Biochemist: A lone tryptophan sits in a loop between helices of our target, a transcriptional regulator from Thalassospira. The binder is a nanobody, numbered sequentially along its chain.

The target is: MITPVQSKMARAALDWTLGLTTHHSGVSQNTISRFERGGVSNQSTISALKFAYENAGIIFLDEENEGPGIRIKKNG

The starting binder is: QVQLQESGGGLVQAGGSLRLSCAASGNIYRIYEMGWYRQAPGKERELVASIYRGGITVYADSVKGRFTISRDNAKNTVYLQMNSLKPEDTAVYYCAALVLLAGADPDDAGGFTTYWGQGTQVTVSS

The predicted pose of the binder on its target:
Amino acid sequence: MITPVQSKMARAALDWTLGLTTHHSGVSQNTISRFERGGVSNQSTISALKFAYENAGIIFLDEENEGPGIRIKKNG
Amino acid sequence: QVQLQESGGGLVQAGGSLRLSCAASGNIYRIYEMGWYRQAPGKERELVASIYRGGITVYADSVKGRFTISRDNAKNTVYLQMNSLKPEDTAVYYCAALVLLAGADPDDAGGFTTYWGQGTQVTVSS
């Protein structure tokens, strides 16, 4: 499960607007905005966002001893 | 509308190199993604490489280390440098671009459209 801050980090790395995020994830712009402000979101919404970001090369870090983060998949 | 013009395909011997180019033109506000796909006879079209507006690149495992995608934003052009070519790289290569048209609302997901080139043949002989 990704966190609101990780979603913002992923969008910033990808230079995705909310509309472009909706295009890739199928999650409505209002739902993304609510999730990123810390609002309640169901697991299917969070999974759809995570899948879209991972397909675009984002790696989410779930390290126990460190706060939430991301890496960019190194290709090439 | 938007047109993608591909160039640089052809016949090359195994171990050789080719450089593909794709220029986008038309009623474009912004291109968010450009990339290359390929389709060999009897196979599904597959992603080869993509580059996102923020500069992140994604490659298929089969081309990693041999192919490099790059772009020139001023020219709305994407390039694919293909080195160490193998016969299994033989396919029609298609350029794709995810575009927001001029006048479209960037906050509306429906404003984003993928455009495709006509394809360019790459043939690698053994």

Structural biologist: Every structure and binding outcome here is computed, with no experiment behind it. The starting binder is our running best, though it has no reliable placement on the target.

Biochemist: Is the target predicted to be bound less tightly with tryptophan in place of the binder's Glu33, in CDR1, and isoleucine in place of Asp108, in CDR3?

Structural biologist: Yes, less tightly. Both trade an acid for a hydrophobic side chain, but placement stays uncertain and neither can be blamed alone.

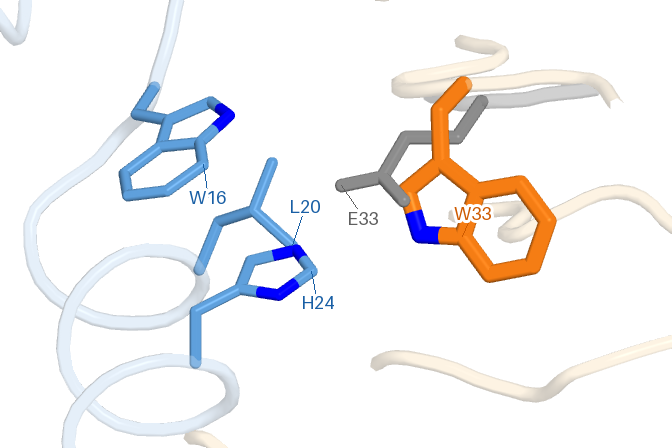
Tryptophan in place of Glu33 near the target's Trp16, Leu20 and His24, with the old side chain gray, the new orange and target residues blue. In every panel, a dashed line is a polar contact in that particular model; some don't hold up in repeat predictions, and the text doesn't count them.

Biochemist: Does tyrosine in place of Arg53, in CDR2, make a better binder?

Structural biologist: No, a worse one, as predicted. A positive charge goes, but there are no dependable contacts to explain the loss.

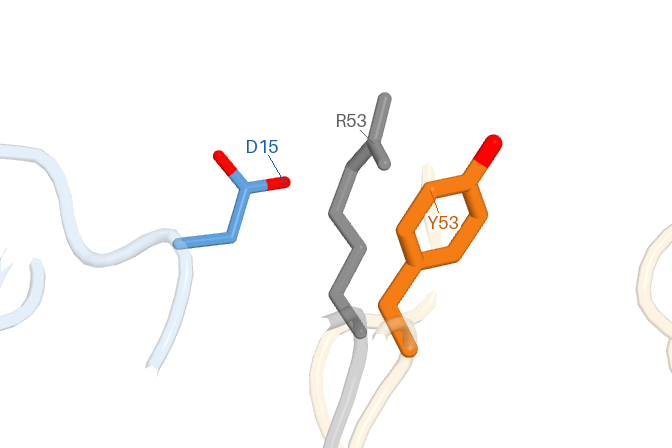
Tyrosine in place of Arg53, with the target's Asp15.

Biochemist: My colleague thinks the mutant with glutamate in place of Asp108 binds more poorly than the running best. Is that true?

Structural biologist: No, predicted binding is comparable. The acid lengthens but keeps its charge, and the binder remains unplaced.

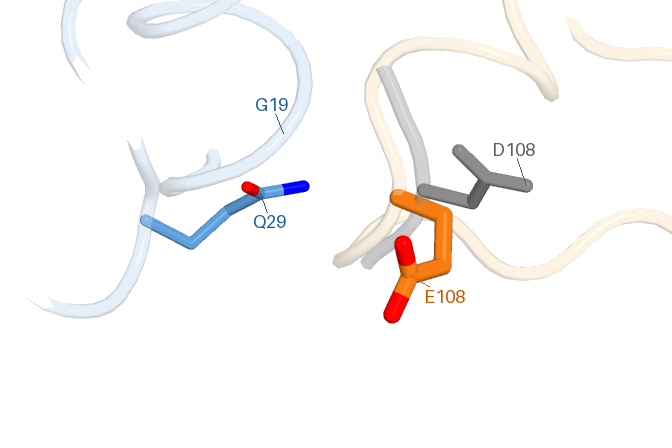
Glutamate in place of Asp108, with the target's Gly19 and Gln29.

Biochemist: I'm worried phenylalanine in place of Tyr29, in CDR1, might wreck binding. Should I be?

Structural biologist: No, it seems to leave modelled binding alone. The ring only loses its hydroxyl, and the pose is still unsettled.

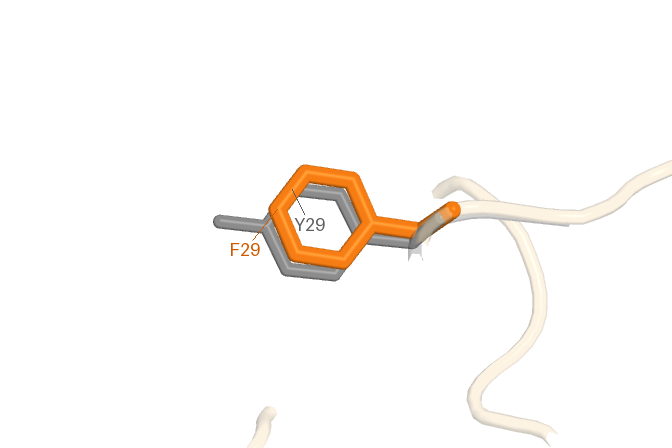
Phenylalanine in place of Tyr29, with no target residue close enough to draw.

Biochemist: With glutamate in place of Asp107, in CDR3, would binding get stronger?

Structural biologist: No, it is expected to stay about the same. Again the charge is kept, and no trustworthy pose emerges.

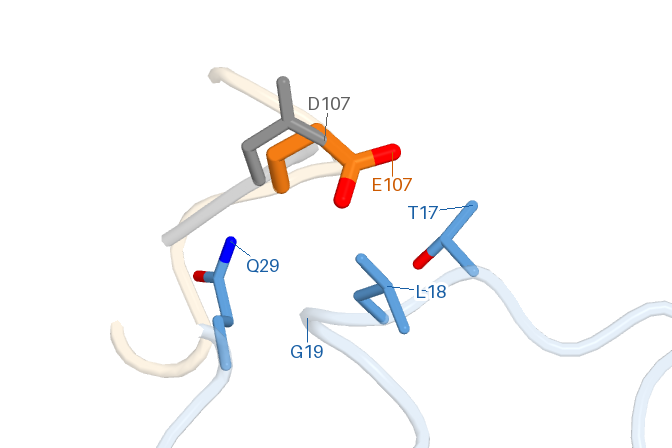
Glutamate in place of Asp107, with the target's Thr17, Leu18, Gly19 and Gln29.

Biochemist: Will the target be bound less tightly with glutamate in place of Gly54, in CDR2?

Structural biologist: Yes, less tightly, in the prediction. A flexible position gains bulk and negative charge, though the uncertain placement hides which matters.

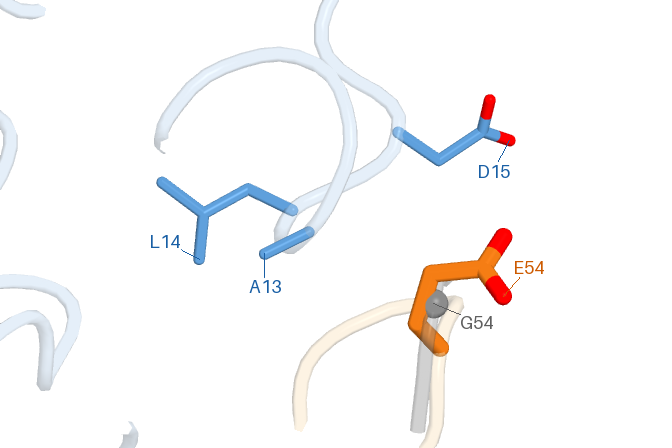
Glutamate in place of Gly54, with the target's Ala13, Leu14 and Asp15.

Biochemist: Does glycine in place of Asp107 make a better binder?

Structural biologist: No, a worse one by prediction. Since glutamate is tolerated, losing the charge or loosening the loop may be the cost, but no reliable contacts show it.

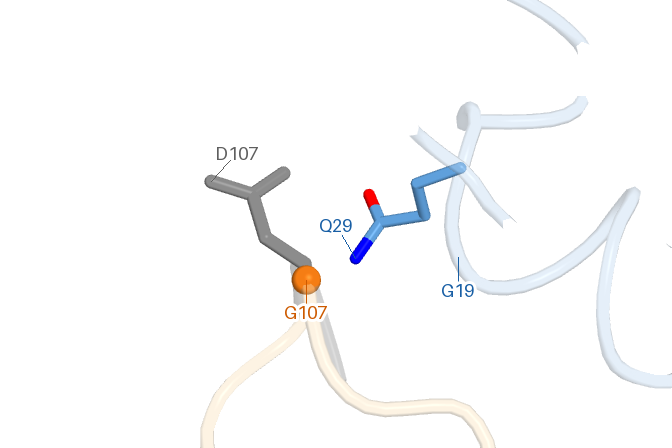
Glycine in place of Asp107, with the target's Gly19 and Gln29.

Biochemist: Is my colleague right that tyrosine in place of Val58, in CDR2, weakens binding?

Structural biologist: Yes, the predictions agree. A small branched side chain becomes a large ring, with no settled pose to explain the drop.

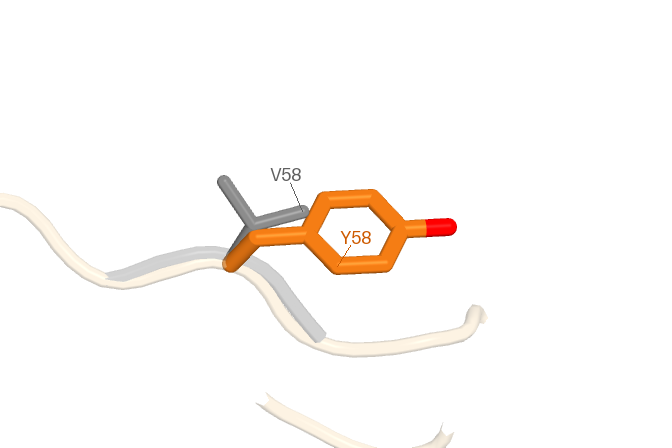
Tyrosine in place of Val58, with the old binder laid onto the new pose and no target residue close enough to draw.

Biochemist: Should I worry about isoleucine in place of Phe112, in CDR3?

Structural biologist: Yes, binding is predicted to worsen. Both are hydrophobic, so the ring's shape may matter, although neither version is placed convincingly.

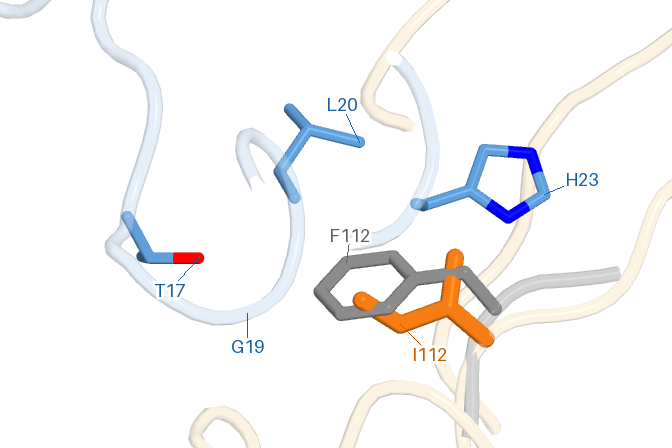
Isoleucine in place of Phe112, with the target's Thr17, Gly19, Leu20 and His23.

Biochemist: With leucine in place of Tyr59, in CDR2, and tyrosine in place of Phe112, would binding get stronger?

Structural biologist: Yes, predicted binding strengthens, and a credible pose appears. Leu59 rests against the target's Asn75 and makes a backbone hydrogen bond to it. Tyr112 hydrogen-bonds to the target's Thr17 and lies against Gly19, Leu20 and His23. A ring with a polar tip plausibly suits that mixed surface, but the edits arrive together, so credit cannot be divided. Both enter the running best.

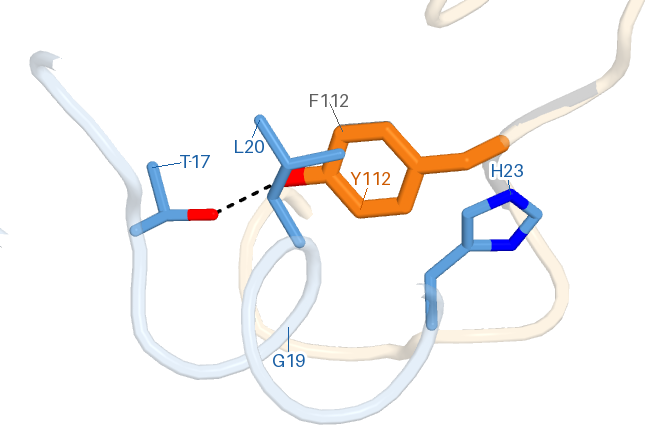
Tyrosine in place of Phe112, with the target's Thr17, Gly19, Leu20 and His23.

Biochemist: Will the target be bound less tightly with tyrosine in place of Ala109, in CDR3?

Structural biologist: Yes, far less tightly, as modelled. Alanine fits against the target's helical Thr22 and His23, whereas the mutant loses its reliable pose. There is probably no room for a ring.

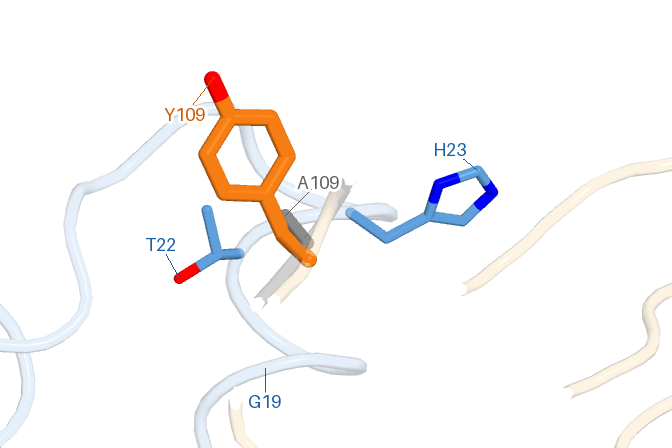
Tyrosine in place of Ala109, with the target's Gly19, Thr22 and His23.

Biochemist: Does leucine in place of Gly54 make a better binder?

Structural biologist: Yes, a far better one by prediction. Glycine only grazes the target's Ala13, Leu14 and Asp15, while leucine settles against Asp15. I infer that an uncharged side chain adds contact where the earlier glutamate would face a like charge. Leu54 joins the running best.

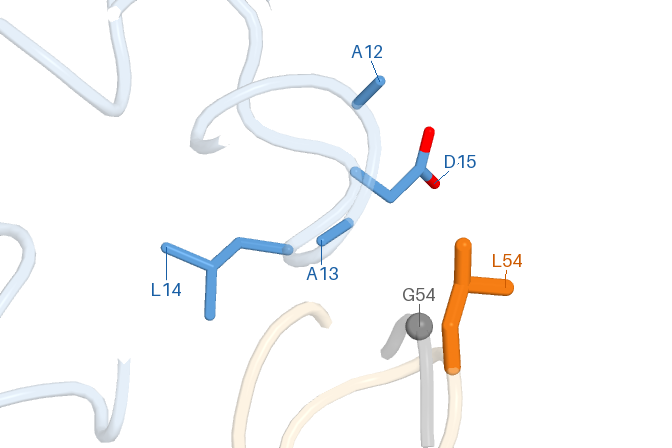
Leucine in place of Gly54, with the target's Ala12, Ala13, Leu14 and Asp15.

Biochemist: My colleague expects poorer binding with asparagine in place of Arg30, in CDR1, and valine in place of Ile56, in CDR2. Your opinion?

Structural biologist: Your colleague is right: predicted binding is far poorer. Arg30 brushes the target's Asp15, while asparagine makes no lasting contact. Ile56 nestles against the target's Ala13, Leu14 and Ile72; the shorter valine keeps the latter two but exchanges Ala13 for Gly57. The binder's Thr57 also loses its backbone hydrogen bond to Asn75. Either edit could be responsible.

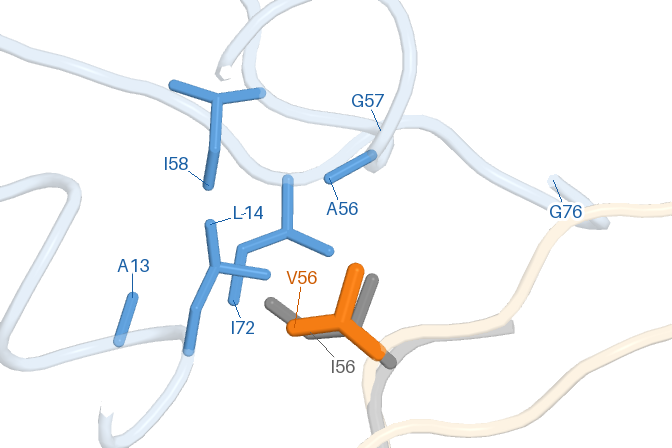
Valine in place of Ile56, with the target's Ala13, Leu14, Ala56, Gly57, Ile58, Ile72 and Gly76.

Biochemist: Should I worry about histidine in place of Tyr32, in CDR1?

Structural biologist: Yes, binding is predicted to worsen. Both rings touch the target's Leu20, and the binder's Thr57 even gains a hydrogen bond to Asn75, so the contacts don't explain it. Perhaps a smaller, more polar ring covers leucine less well.

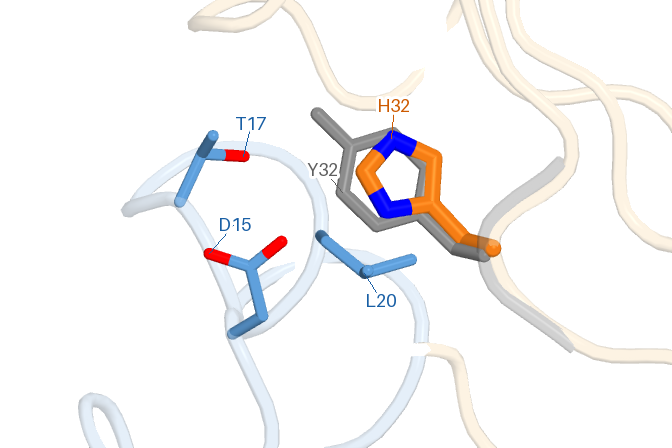
Histidine in place of Tyr32, with the target's Asp15, Thr17 and Leu20.

Biochemist: With histidine in place of Tyr112, would binding get stronger?

Structural biologist: No, it is expected to weaken greatly. Histidine still meets the target's Gly19 and Leu20 but loses the Thr17 hydrogen bond and the His23 contact. It seems too short, and a new contact between the binder's Ala109 and Gly19 doesn't compensate.

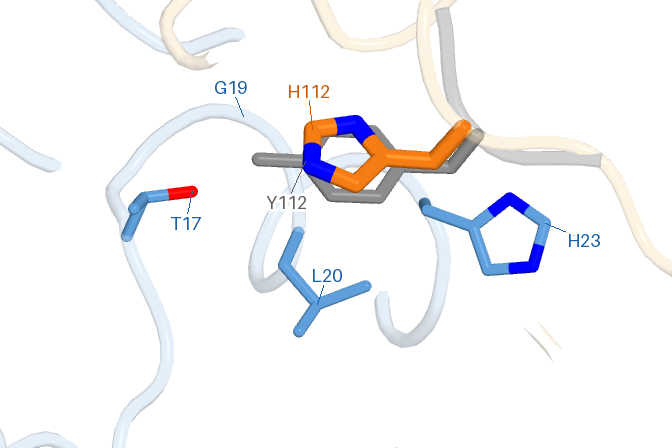
Histidine in place of Tyr112, with the target's Thr17, Gly19, Leu20 and His23.

Biochemist: Will the target be bound less tightly with tyrosine in place of Glu33?

Structural biologist: Yes, far less tightly, in the prediction. Glutamate lightly touches the target's His24, and tyrosine has no consistent partner. An acid may suit that histidine better than a bulky ring, though so faint a contact hardly explains the size of the drop.

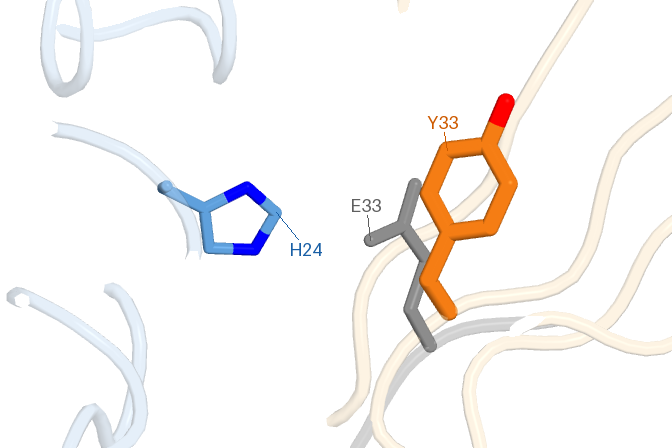
Tyrosine in place of Glu33, with the target's His24.

Biochemist: Does arginine in place of Tyr112 make a better binder?

Structural biologist: No, a far worse one, as computed. Tyrosine's hydrogen bond and snug fit give way to an unreliable pose. Taken with isoleucine and histidine, this suggests the spot wants a large, neutral aromatic ring.

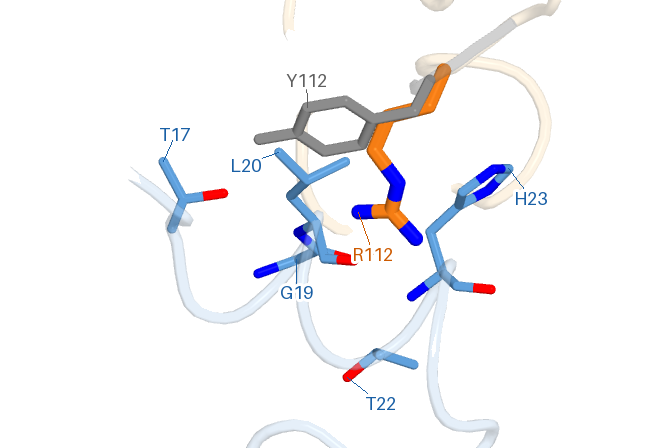
Arginine in place of Tyr112, with the mutant laid onto the earlier design's pose beside the target's Thr17, Gly19, Leu20, Thr22 and His23.

Biochemist: Is my colleague right that proline in place of Ala102, in CDR3, weakens binding?

Structural biologist: No, the mutant is predicted to bind more strongly. Neither residue keeps contact with the target, so the contacts offer no reason. Proline may stiffen the loop in a useful shape. The running best takes Pro102.

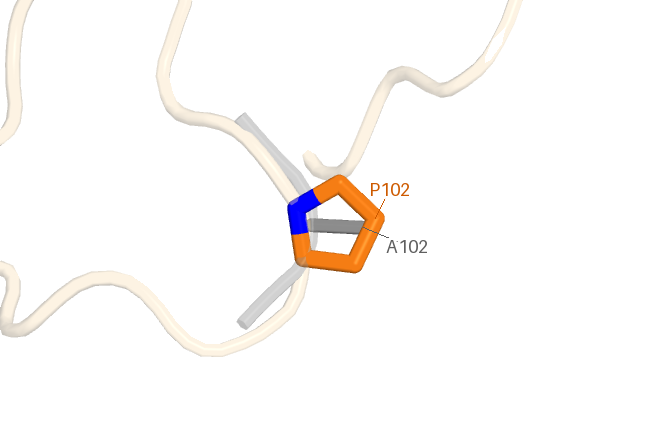
Proline in place of Ala102, with no target residue close enough to draw.

Biochemist: Should I worry about histidine in place of Leu59?

Structural biologist: No, it seems to leave modelled binding alone. Leucine's contact with the target's Asn75 gives way to a hydrogen bond between the backbones of His59 and the target's Gly76, while the binder's Thr57 loses its backbone bond to Asn75. These may cancel out. Leu59 stays.

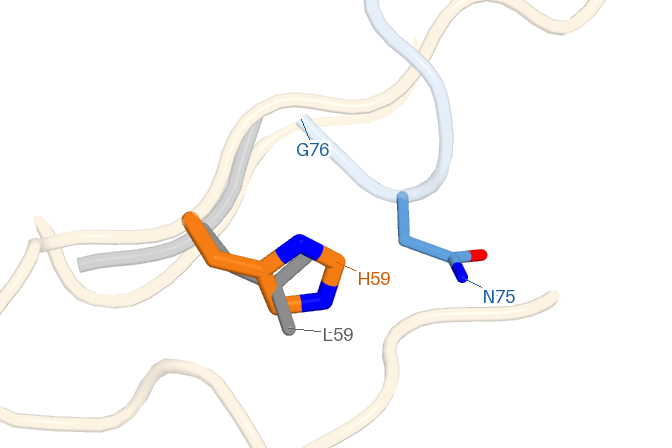
Histidine in place of Leu59, with the target's Asn75 and Gly76.

Biochemist: Which design is best overall?

Structural biologist: The one carrying Leu54, Leu59, Pro102 and Tyr112. It is predicted to bind far better than the start, with moderate confidence in its interface.

Its sequence is: QVQLQESGGGLVQAGGSLRLSCAASGNIYRIYEMGWYRQAPGKERELVASIYRLGITVLADSVKGRFTISRDNAKNTVYLQMNSLKPEDTAVYYCAALVLLPGADPDDAGGYTTYWGQGTQVTVSS

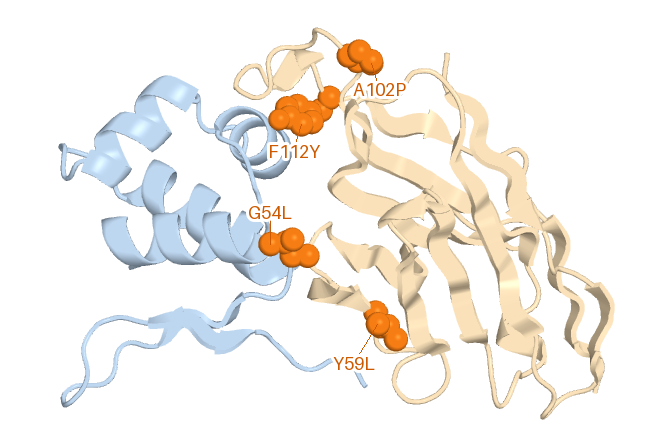
The final complex, with the target pale blue, the binder pale orange and side chains that differ from the start as orange spheres.

Biochemist: What does this target want from a binder?

Structural biologist: Along the target's stretch from Thr17 to His24, the predictions favor Tyr112, hydrogen-bonded to Thr17, and Tyr32, with both rings against Leu20. They favor a small Ala109 beside Thr22 and His23, and an acidic Glu33, which hydrogen-bonds to His24 in the final model. The binder's Leu98 and Pro106 also contact this stretch, though neither is tested.

At the target's Asp15, they favor an uncharged Leu54 beside the salt-bridging Arg53. The binder's Tyr52, Ile56 and Val58 cover the largely hydrophobic patch of Ala13, Leu14, Trp16, Ala56 and Ile72, while Thr57 and Leu59 meet Asn75. Proline is preferred at binder position 102, away from the target.

The predictions argue against tyrosine at binder positions 33, 53, 58 and 109, glutamate at 54, glycine at 107, and smaller or charged replacements for the tyrosine at 112, or histidine at 32. The binder's Lys64 also lies near the target's Lys73, a possible repulsion that remains untested.